# Nanobody variants against a DUF982 domain-containing protein

A tyrosine projects from a helix of the target, a DUF982 domain-containing protein from Hyphomicrobiales, offering both an aromatic face and a hydroxyl group. Beside it lies a hydrophobic patch bordered by charged side chains. The binder is a 123-residue nanobody (VHH). All structures and binding effects described here are computed, and none is measured.

Target sequence: MDFTPNVWIKDGDFSLREVVSVPDAAEFLEAWPHDRRSPFFYLAENAMQAAINGSIPVEEAREAFETFCTEAGILADEAPKD

Starting nanobody sequence: QVQLQESGGGLVQAGGSLRLSCTTSGRTDGIIVLSWFRQAPGEEREFVGAIRLVNGKTDYADSVKGRFTISRDNAKNTFYLQMNSLKTEDTAVYYCAALDLLTASFRRLRLYWGQGTQVTVSS

Modelled complex:
Amino acid sequence: MDFTPNVWIKDGDFSLREVVSVPDAAEFLEAWPHDRRSPFFYLAENAMQAAINGSIPVEEAREAFETFCTEAGILADEAPKD
Amino acid sequence: QVQLQESGGGLVQAGGSLRLSCTTSGRTDGIIVLSWFRQAPGEEREFVGAIRLVNGKTDYADSVKGRFTISRDNAKNTFYLQMNSLKTEDTAVYYCAALDLLTASFRRLRLYWGQGTQVTVSS
């Protein structure tokens, strides 16, 4: 259930994290702070479960996760440039 | 459309308990999360807790964790907020909310709110 493309997120002041799949995104969401779980968090969480169950395409789950990341202010617009 | 109605608010002494109810009606088959929020005068609306309909797992704000419990009665289309060990800081209008997935697509959602119920905790 690989994302295409991967989703890059901010993970600290100078750290980026690459989220590469539905299970990877689900693990990230599980660790998200309980009191910051907005409607977009629950939408993304539900989309990961739906993709795992085969109810929606991986691409739709990726969109839901990216939208949550945008709302949470953690979306990096591009992969790191080395 | 989803309609939500809170009840059970009132005046209670600090250290006391109160149970709020939220009854859901209308087209509820797209609801994925039921939640409680609160708003004190002059404050922004604050998350209290949520329950996922798919598995019953709950989340709580740190300020209420261990004191408040969300539960659900599917037969009555009602979910509850059990509030124990109440503090004066818990005084607020409490709102229930439903996160509704309007279609099978995760691109469209709607958040529905109740009208609120007042909880006042006296010292």
């Amino acid at each position: 259930m690989d994302f295409t493309p991967n989703v890059w997120i901010k993970d600290g002041d100078f750290s980026l994290r690459e989220v590469v799949s539905v299970p990877d995104a689900a693990e990230f969401l599980e660790a998200w702070p309980h009191d910051r779980r907005s409607p977009f968090f629950y939408l993304a969480e539900n989309a990961m479960q739906a993709a795992i169950n085969g109810s929606i395409p991986v691409e739709e789950a990726r969109e839901a996760f990216e939208t949550f990341c945008t709302e949470a202010g953690i979306l990096a617009d591009e992969a790191p440039k080395d | 459309q989803v309609q939500l109605q809170e009840s059970g608010g009132g005046l209670v002494q600090a250290g006391g308990s109160l149970r709020l109810s939220c009854t859901t009606s209308g087209r509820t088959d797209g609801i994925i999360v039921l939640s409680w929020f609160r708003q004190a005068p002059g404050e922004e609306r604050e998350f209290v807790g949520a329950i996922r309909l798919v598995n019953g797992k709950t989340d709580y704000a740190d300020s209420v964790k261990g004191r408040f419990t969300i539960s659900r009665d599917n037969a009555k289309n009602t979910f509850y907020l059990q509030m124990n060990s109440l503090k004066t800081e818990d005084t607020a209008v409490y709102y229930c909310a439903a996160l509704d997935l309007l279609t099978a697509s995760f691109r469209r959602l709607r958040l529905y709110w109740g009208q609120g119920t007042q909880v006042t905790v006296s010292s």

Numbering is sequential along each chain and follows no antibody scheme. In the starting complex, the tyrosine, target Tyr42, rests against binder Val33 and Ala50 and forms a hydrogen bond with binder Asp59. The binder's CDR3 covers target Pro39, Phe40 and Leu43 and extends to Glu60 and Glu63. Each mutant is made from, and compared with, the parent sequence, meaning the best design up to that point.

## 1. R52N and R107V

With R52N in CDR2 and R107V in CDR3 in place, the binder is predicted to outperform the parent sequence. Binder Arg52 forms a salt bridge with target Glu45 but lies near the like charge of target Arg37. The neutral Asn52 instead rests on target Tyr42 and hydrogen-bonds to Asn46. At binder position 107, a salt bridge to target Glu63 gives way to valine packing against Glu60 and Glu63.

Elsewhere, binder Ile32 shifts from target Asn46 to Leu43, and framework residues Phe37 and Phe47 gain contact with target Pro39 and Arg37, respectively. This mutant alone cannot apportion the improvement between the edits. Both are carried forward.

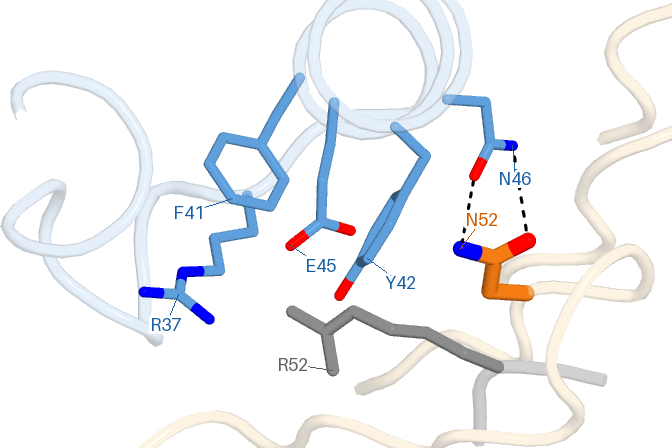
The R52N edit, with the old side chain in gray, the new one in orange, and target Arg37, Phe41, Tyr42, Glu45 and Asn46 in blue. Only one of the repeated predictions is pictured each time, with dashes for its possible hydrogen bonds; some don't hold up in repeat predictions, and the text doesn't count them.

## 2. L109Q

Engineered into the parent sequence, the CDR3 edit L109Q tightens predicted binding. Binder Leu109 lies against target Phe40 and Leu43. Glutamine keeps the Leu43 contact, while binder Leu99 picks up Phe40. The methylene groups of glutamine may supply enough packing while its amide tolerates solvent, although the contacts do not fully explain the gain. L109Q joins the parent sequence.

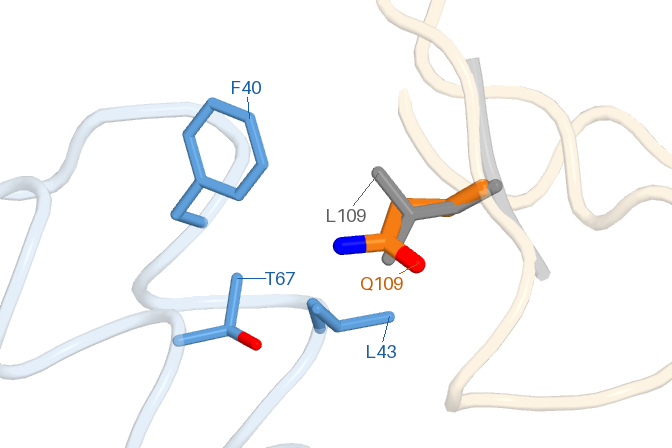
The L109Q edit beside target Phe40, Leu43 and Thr67.

## 3. L101F

By the model's reckoning, the L101F mutant is a far weaker binder than the parent sequence. Leu101, in CDR3, only grazes target Leu43, and the mutant cannot be placed reliably on the target. So marginal a contact does not explain the loss, but the larger ring might crowd the interface or reshape the loop. Leu101 stays.

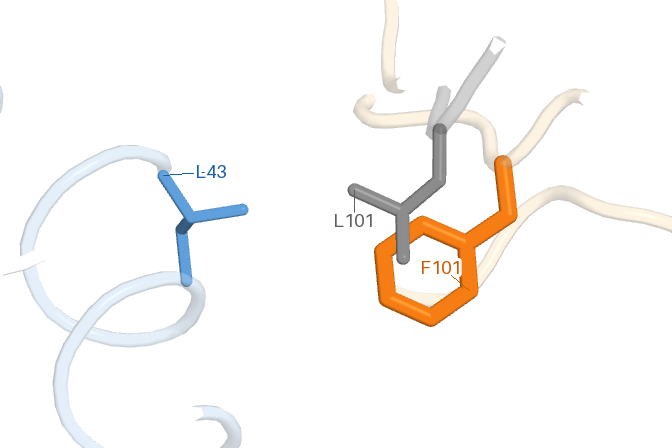
The L101F edit beside target Leu43.

## 4. F106V and V107I

With F106V and V107I in CDR3, the binder is predicted to fall far short of the parent sequence. Binder Phe106 nestles among target Leu43, Asn46, Ala47, Ala50, Ile56 and Glu60, with a backbone hydrogen bond to Glu60. Binder Val107 leans on target Glu60 and Glu63. No dependable complex emerges for the mutant. Valine is probably too short to fill the space left by the ring, though the extra bulk at position 107 may also contribute. Neither edit is kept.

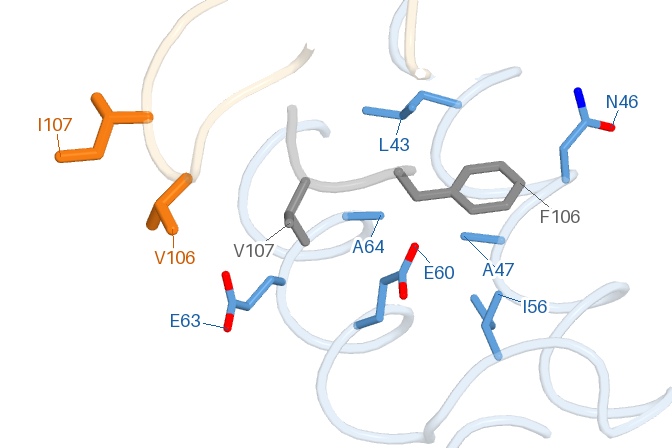
F106V and V107I overlaid on the parent pose, with target Leu43, Asn46, Ala47, Ile56, Glu60 and Glu63.

## 5. I32L and Q109E

Introduced together, I32L in CDR1 and Q109E in CDR3 greatly loosen modelled binding. Both original residues touch target Leu43, and the position of their replacements is uncertain. One edit moves a side-chain branch and the other adds a negative charge near a hydrophobic surface, so either could be responsible. The parent sequence is unchanged.

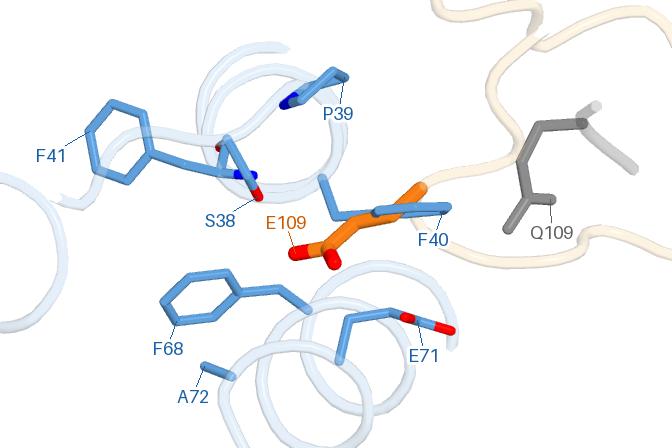
Q109E overlaid on the parent pose, with target residues including Pro39, Phe40, Phe41, Phe68 and Glu71.

## 6. F106N

The model rates the F106N mutant a much weaker binder than the parent sequence. A small polar amide replaces the CDR3 ring that reaches from target Leu43 and Ala47 across to Ile56 and Glu60, and no well-defined binding mode remains. Because this edit stands alone, it shows that binder position 106 is sensitive in its own right. Together with mutant 4, it suggests that this largely nonpolar hollow needs a large hydrophobic occupant. Phe106 is retained.

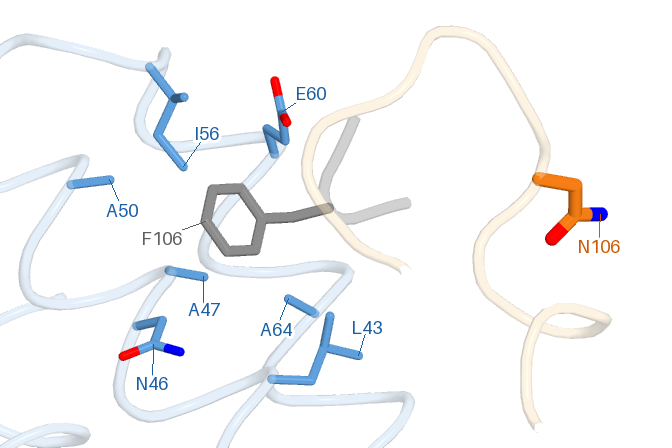
F106N overlaid on the parent pose, among target Leu43, Asn46, Ala47, Ala50, Ile56 and Glu60.

## 7. L99A

With L99A in place, the binder is expected to underperform the parent sequence by a wide margin. Leu99 of CDR3 spans target Pro39, Phe40 and Leu43, whereas the alanine mutant has no convincing docked arrangement. A methyl group presumably cannot cover this hydrophobic patch as leucine does. The edit is dropped.

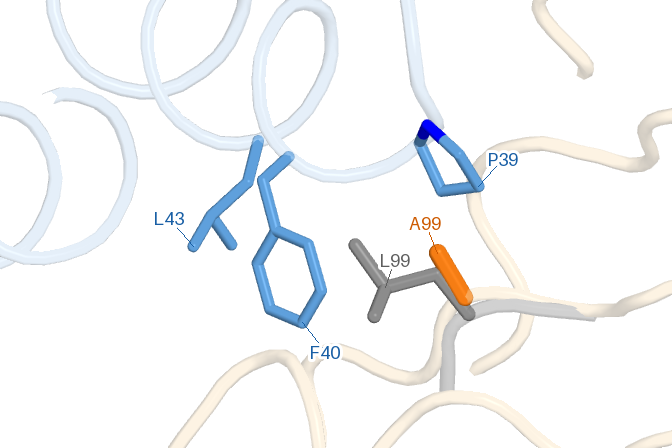
L99A overlaid on the parent pose, facing target Pro39, Phe40 and Leu43.

## 8. S35N and D59N

Built into the parent sequence, S35N in CDR1 and D59N in CDR2 sharply weaken computed binding. Binder Ser35 only brushes target Pro39. Binder Asp59, by contrast, forms a salt bridge with target Arg37, hydrogen-bonds to His34 and Tyr42, and also lies against the tyrosine.

The mutant's contacts cannot be assigned with confidence. Removing the charge that pairs with target Arg37 is a plausible cause of the loss, but a larger side chain at binder position 35 could also interfere. Both edits are set aside.

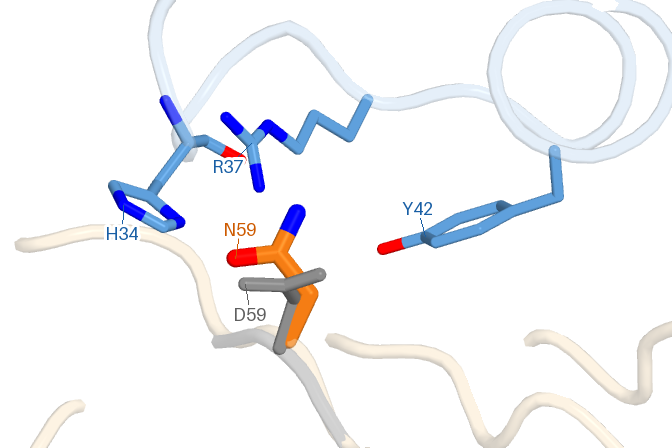
D59N overlaid on the parent pose, near target His34, Arg37 and Tyr42.

## 9. L99I

In the model's estimate, the L99I mutant is a weaker binder than the parent sequence. Isoleucine at this CDR3 position reaches the same target residues as leucine, namely Pro39, Phe40 and Leu43, but binder Asn52 loses its packing against target Tyr42. Branching closer to the backbone may alter how the nanobody seats, which would mean that shape matters here as well as hydrophobicity. Leu99 remains.

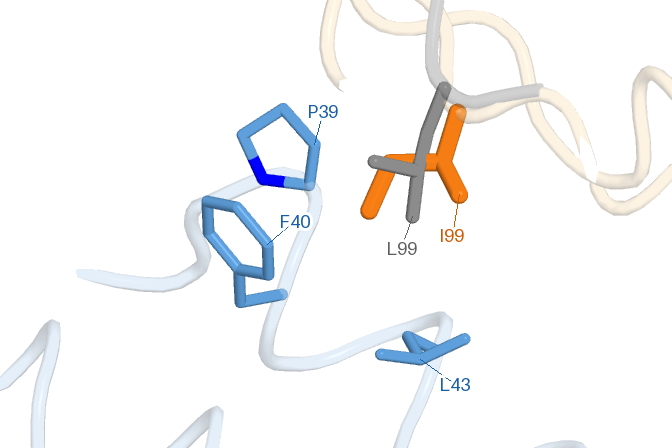
The L99I edit against target Pro39, Phe40 and Leu43.

## 10. Q109E

Carrying Q109E alone, the binder is predicted to perform far below the parent sequence. Gln109 of CDR3 sits against target Leu43, and the glutamate mutant yields no trustworthy complex. The two side chains are nearly the same size, and leucine also supports a defined interface, so charge is the likely problem. A carboxylate is costly to shield from water beside a nonpolar patch. This edit could account for the loss in mutant 5, leaving the effect of I32L unresolved. Gln109 is kept.

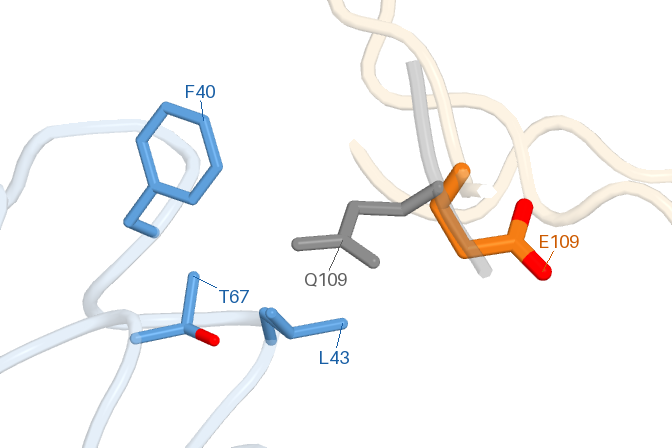
Q109E overlaid on the parent pose, beside target Phe40, Leu43 and Thr67.

## 11. I32Y

Placed in the parent sequence, I32Y severely loosens predicted binding. Ile32 of CDR1 contacts target Leu43, but with tyrosine the model cannot settle on a binding geometry. The long, rigid phenol may not fit between CDR1 and the target helix. The edit is not adopted.

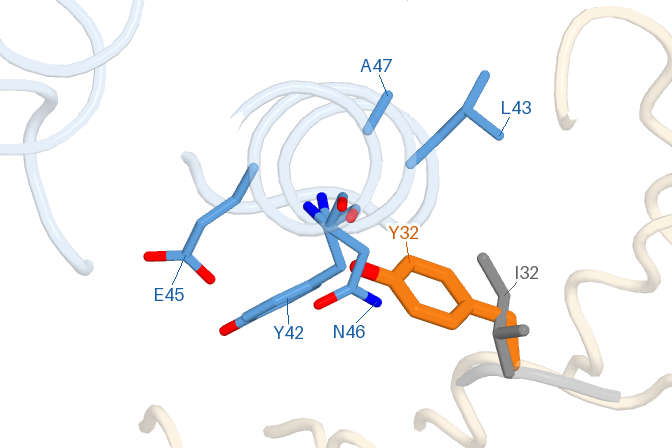
I32Y overlaid on the parent pose, with target Tyr42, Leu43, Glu45, Asn46 and Ala47.

## 12. I32A

As modelled, the I32A mutant is a weaker binder than the parent sequence. Alanine gives up the contact with target Leu43 and finds no lasting substitute, and binder Asn52 no longer rests on target Tyr42. The penalty is smaller than with tyrosine, suggesting that a gap at this CDR1 position is easier to bear than excess bulk. Ile32 stays.

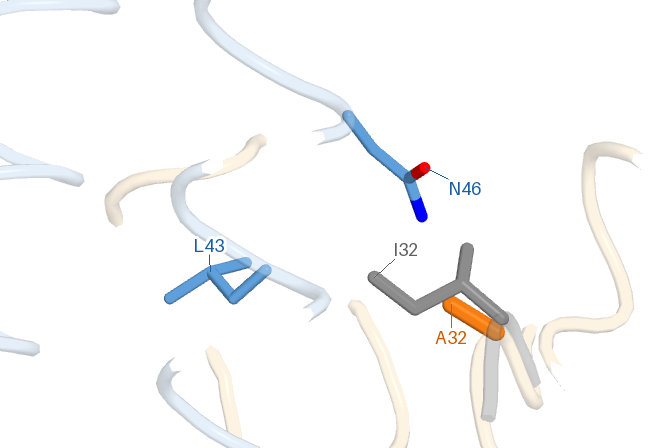
The I32A edit near target Leu43 and Asn46.

## 13. I32N

With I32N in place, the binder is computed to trail far behind the parent sequence. Asparagine is close to isoleucine in size but would present an amide to target Leu43, and the mutant's placement is unresolved. Taken with the tyrosine and alanine results, this points to a preference for a medium-sized, nonpolar side chain at binder position 32. The parent sequence stands.

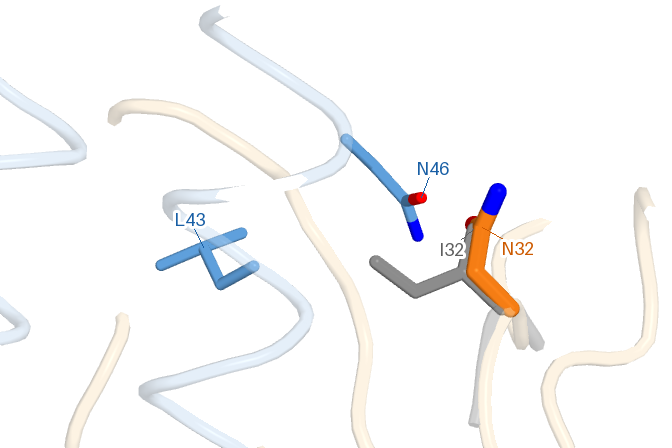
I32N overlaid on the parent pose, near target Leu43 and Asn46.

## 14. L99F

Engineered into the parent sequence, L99F greatly reduces expected binding. The fit of binder Leu99 over target Pro39, Phe40 and Leu43 has no reliable counterpart in the mutant. Phenylalanine is hydrophobic too, but its broad ring may be too large. Since smaller, differently branched and aromatic replacements all rank lower, this position appears to select for the size and shape of leucine, which is retained.

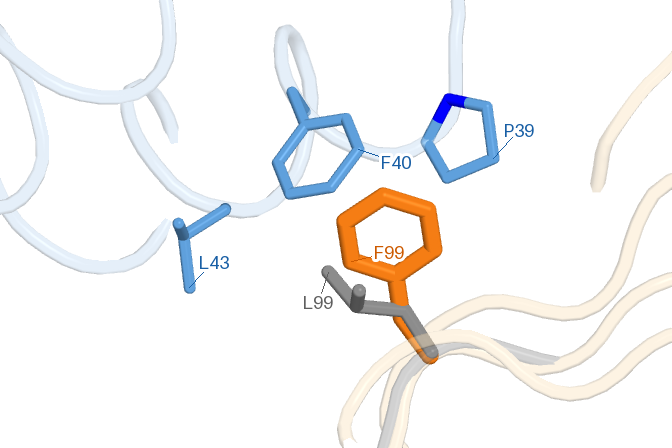
L99F overlaid on the parent pose, facing target Pro39, Phe40 and Leu43.

## 15. L101V and L111T

By the model's reckoning, the mutant combining L101V and L111T in CDR3 is a far weaker binder than the parent sequence. Binder Leu111 covers target Pro39 and Phe40, while binder Leu101 makes only glancing contact with target Leu43. No credible arrangement is found for the mutant. A shorter, polar threonine could leave the hydrophobic patch exposed, but mutant 3 shows that position 101 is also sensitive, so the loss cannot be assigned to either edit. Neither is carried forward.

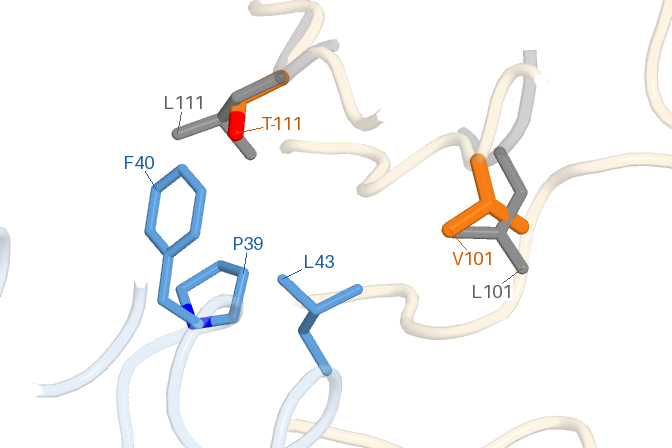
L101V and L111T overlaid on the parent pose, with target Pro39, Phe40 and Leu43.

## 16. N52R

With N52R restoring the starting CDR2 residue, the binder is predicted to outperform the parent sequence. Arginine keeps the packing against target Tyr42 and exchanges the hydrogen bond to Asn46 for a salt bridge with Glu45, although it again approaches the positive charge of target Arg37. Binder Ile32 gains contact with target Asn46 as binder Val54 loses it. Binder Asp59 gives up its hydrogen bond to target His34 and its packing against Tyr42.

The salt bridge plausibly outweighs these costs. The result also suggests that R107V drives the gain in mutant 1, although that comparison is made without Gln109. N52R enters the parent sequence.

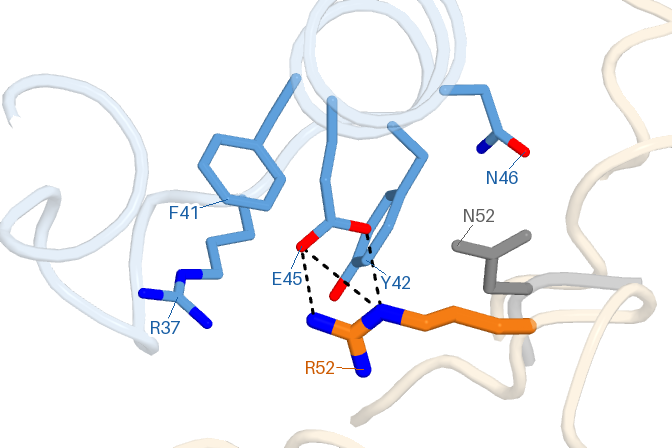
The N52R edit among target Arg37, Phe41, Tyr42, Glu45 and Asn46.

## 17. A104G

Introduced into the parent sequence, the CDR3 edit A104G leaves predicted binding about the same. Alanine and glycine both merely skim target Glu60, so the methyl group seems to add little to the interface. With no clear gain, Ala104 is kept.

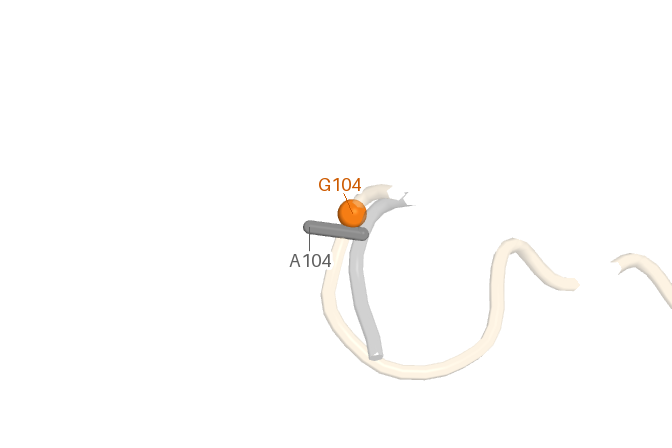
The A104G edit, with no target residue close enough to be drawn.

## The best design and what the target favors

The highest-ranked design is mutant 16: QVQLQESGGGLVQAGGSLRLSCTTSGRTDGIIVLSWFRQAPGEEREFVGAIRLVNGKTDYADSVKGRFTISRDNAKNTFYLQMNSLKTEDTAVYYCAALDLLTASFVRQRLYWGQGTQVTVSS

It differs from the starting nanobody by R107V and L109Q, as position 52 has returned to arginine. Its predicted binding is far better than that of the start, and its interface is modelled with confidence.

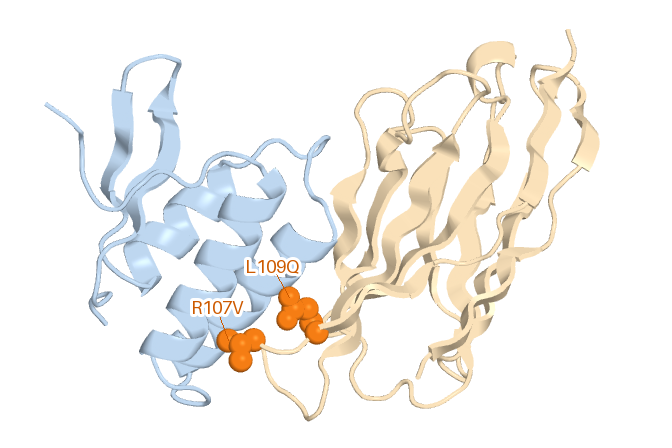
The whole final complex, with the target in pale blue, the binder in pale orange, and the R107V and L109Q side chains as orange spheres.

The predictions favor a binder that covers target Pro39, Phe40 and Leu43 with closely fitted nonpolar side chains. Single edits give the clearest support for leucine at binder position 99, isoleucine at 32, and phenylalanine at 106, whose ring extends toward target Ala47, Ala50 and Ile56. Leucine is also preferred to phenylalanine at 101 despite its slight contact. Binder Leu111 adds cover over target Pro39, though its contribution is not isolated.

Around this core, the model favors neutral glutamine at binder position 109 and arginine at 52, which lies on target Tyr42 and pairs with Glu45. Less direct evidence supports valine at 107, against target Glu60 and Glu63, and aspartate at 59, linking target Arg37 and Tyr42. The predictions argue against a negative charge at 109, a small polar residue at 32 or 106, aromatic bulk or truncation to alanine at 32 or 99, and even a shift in branching at 99.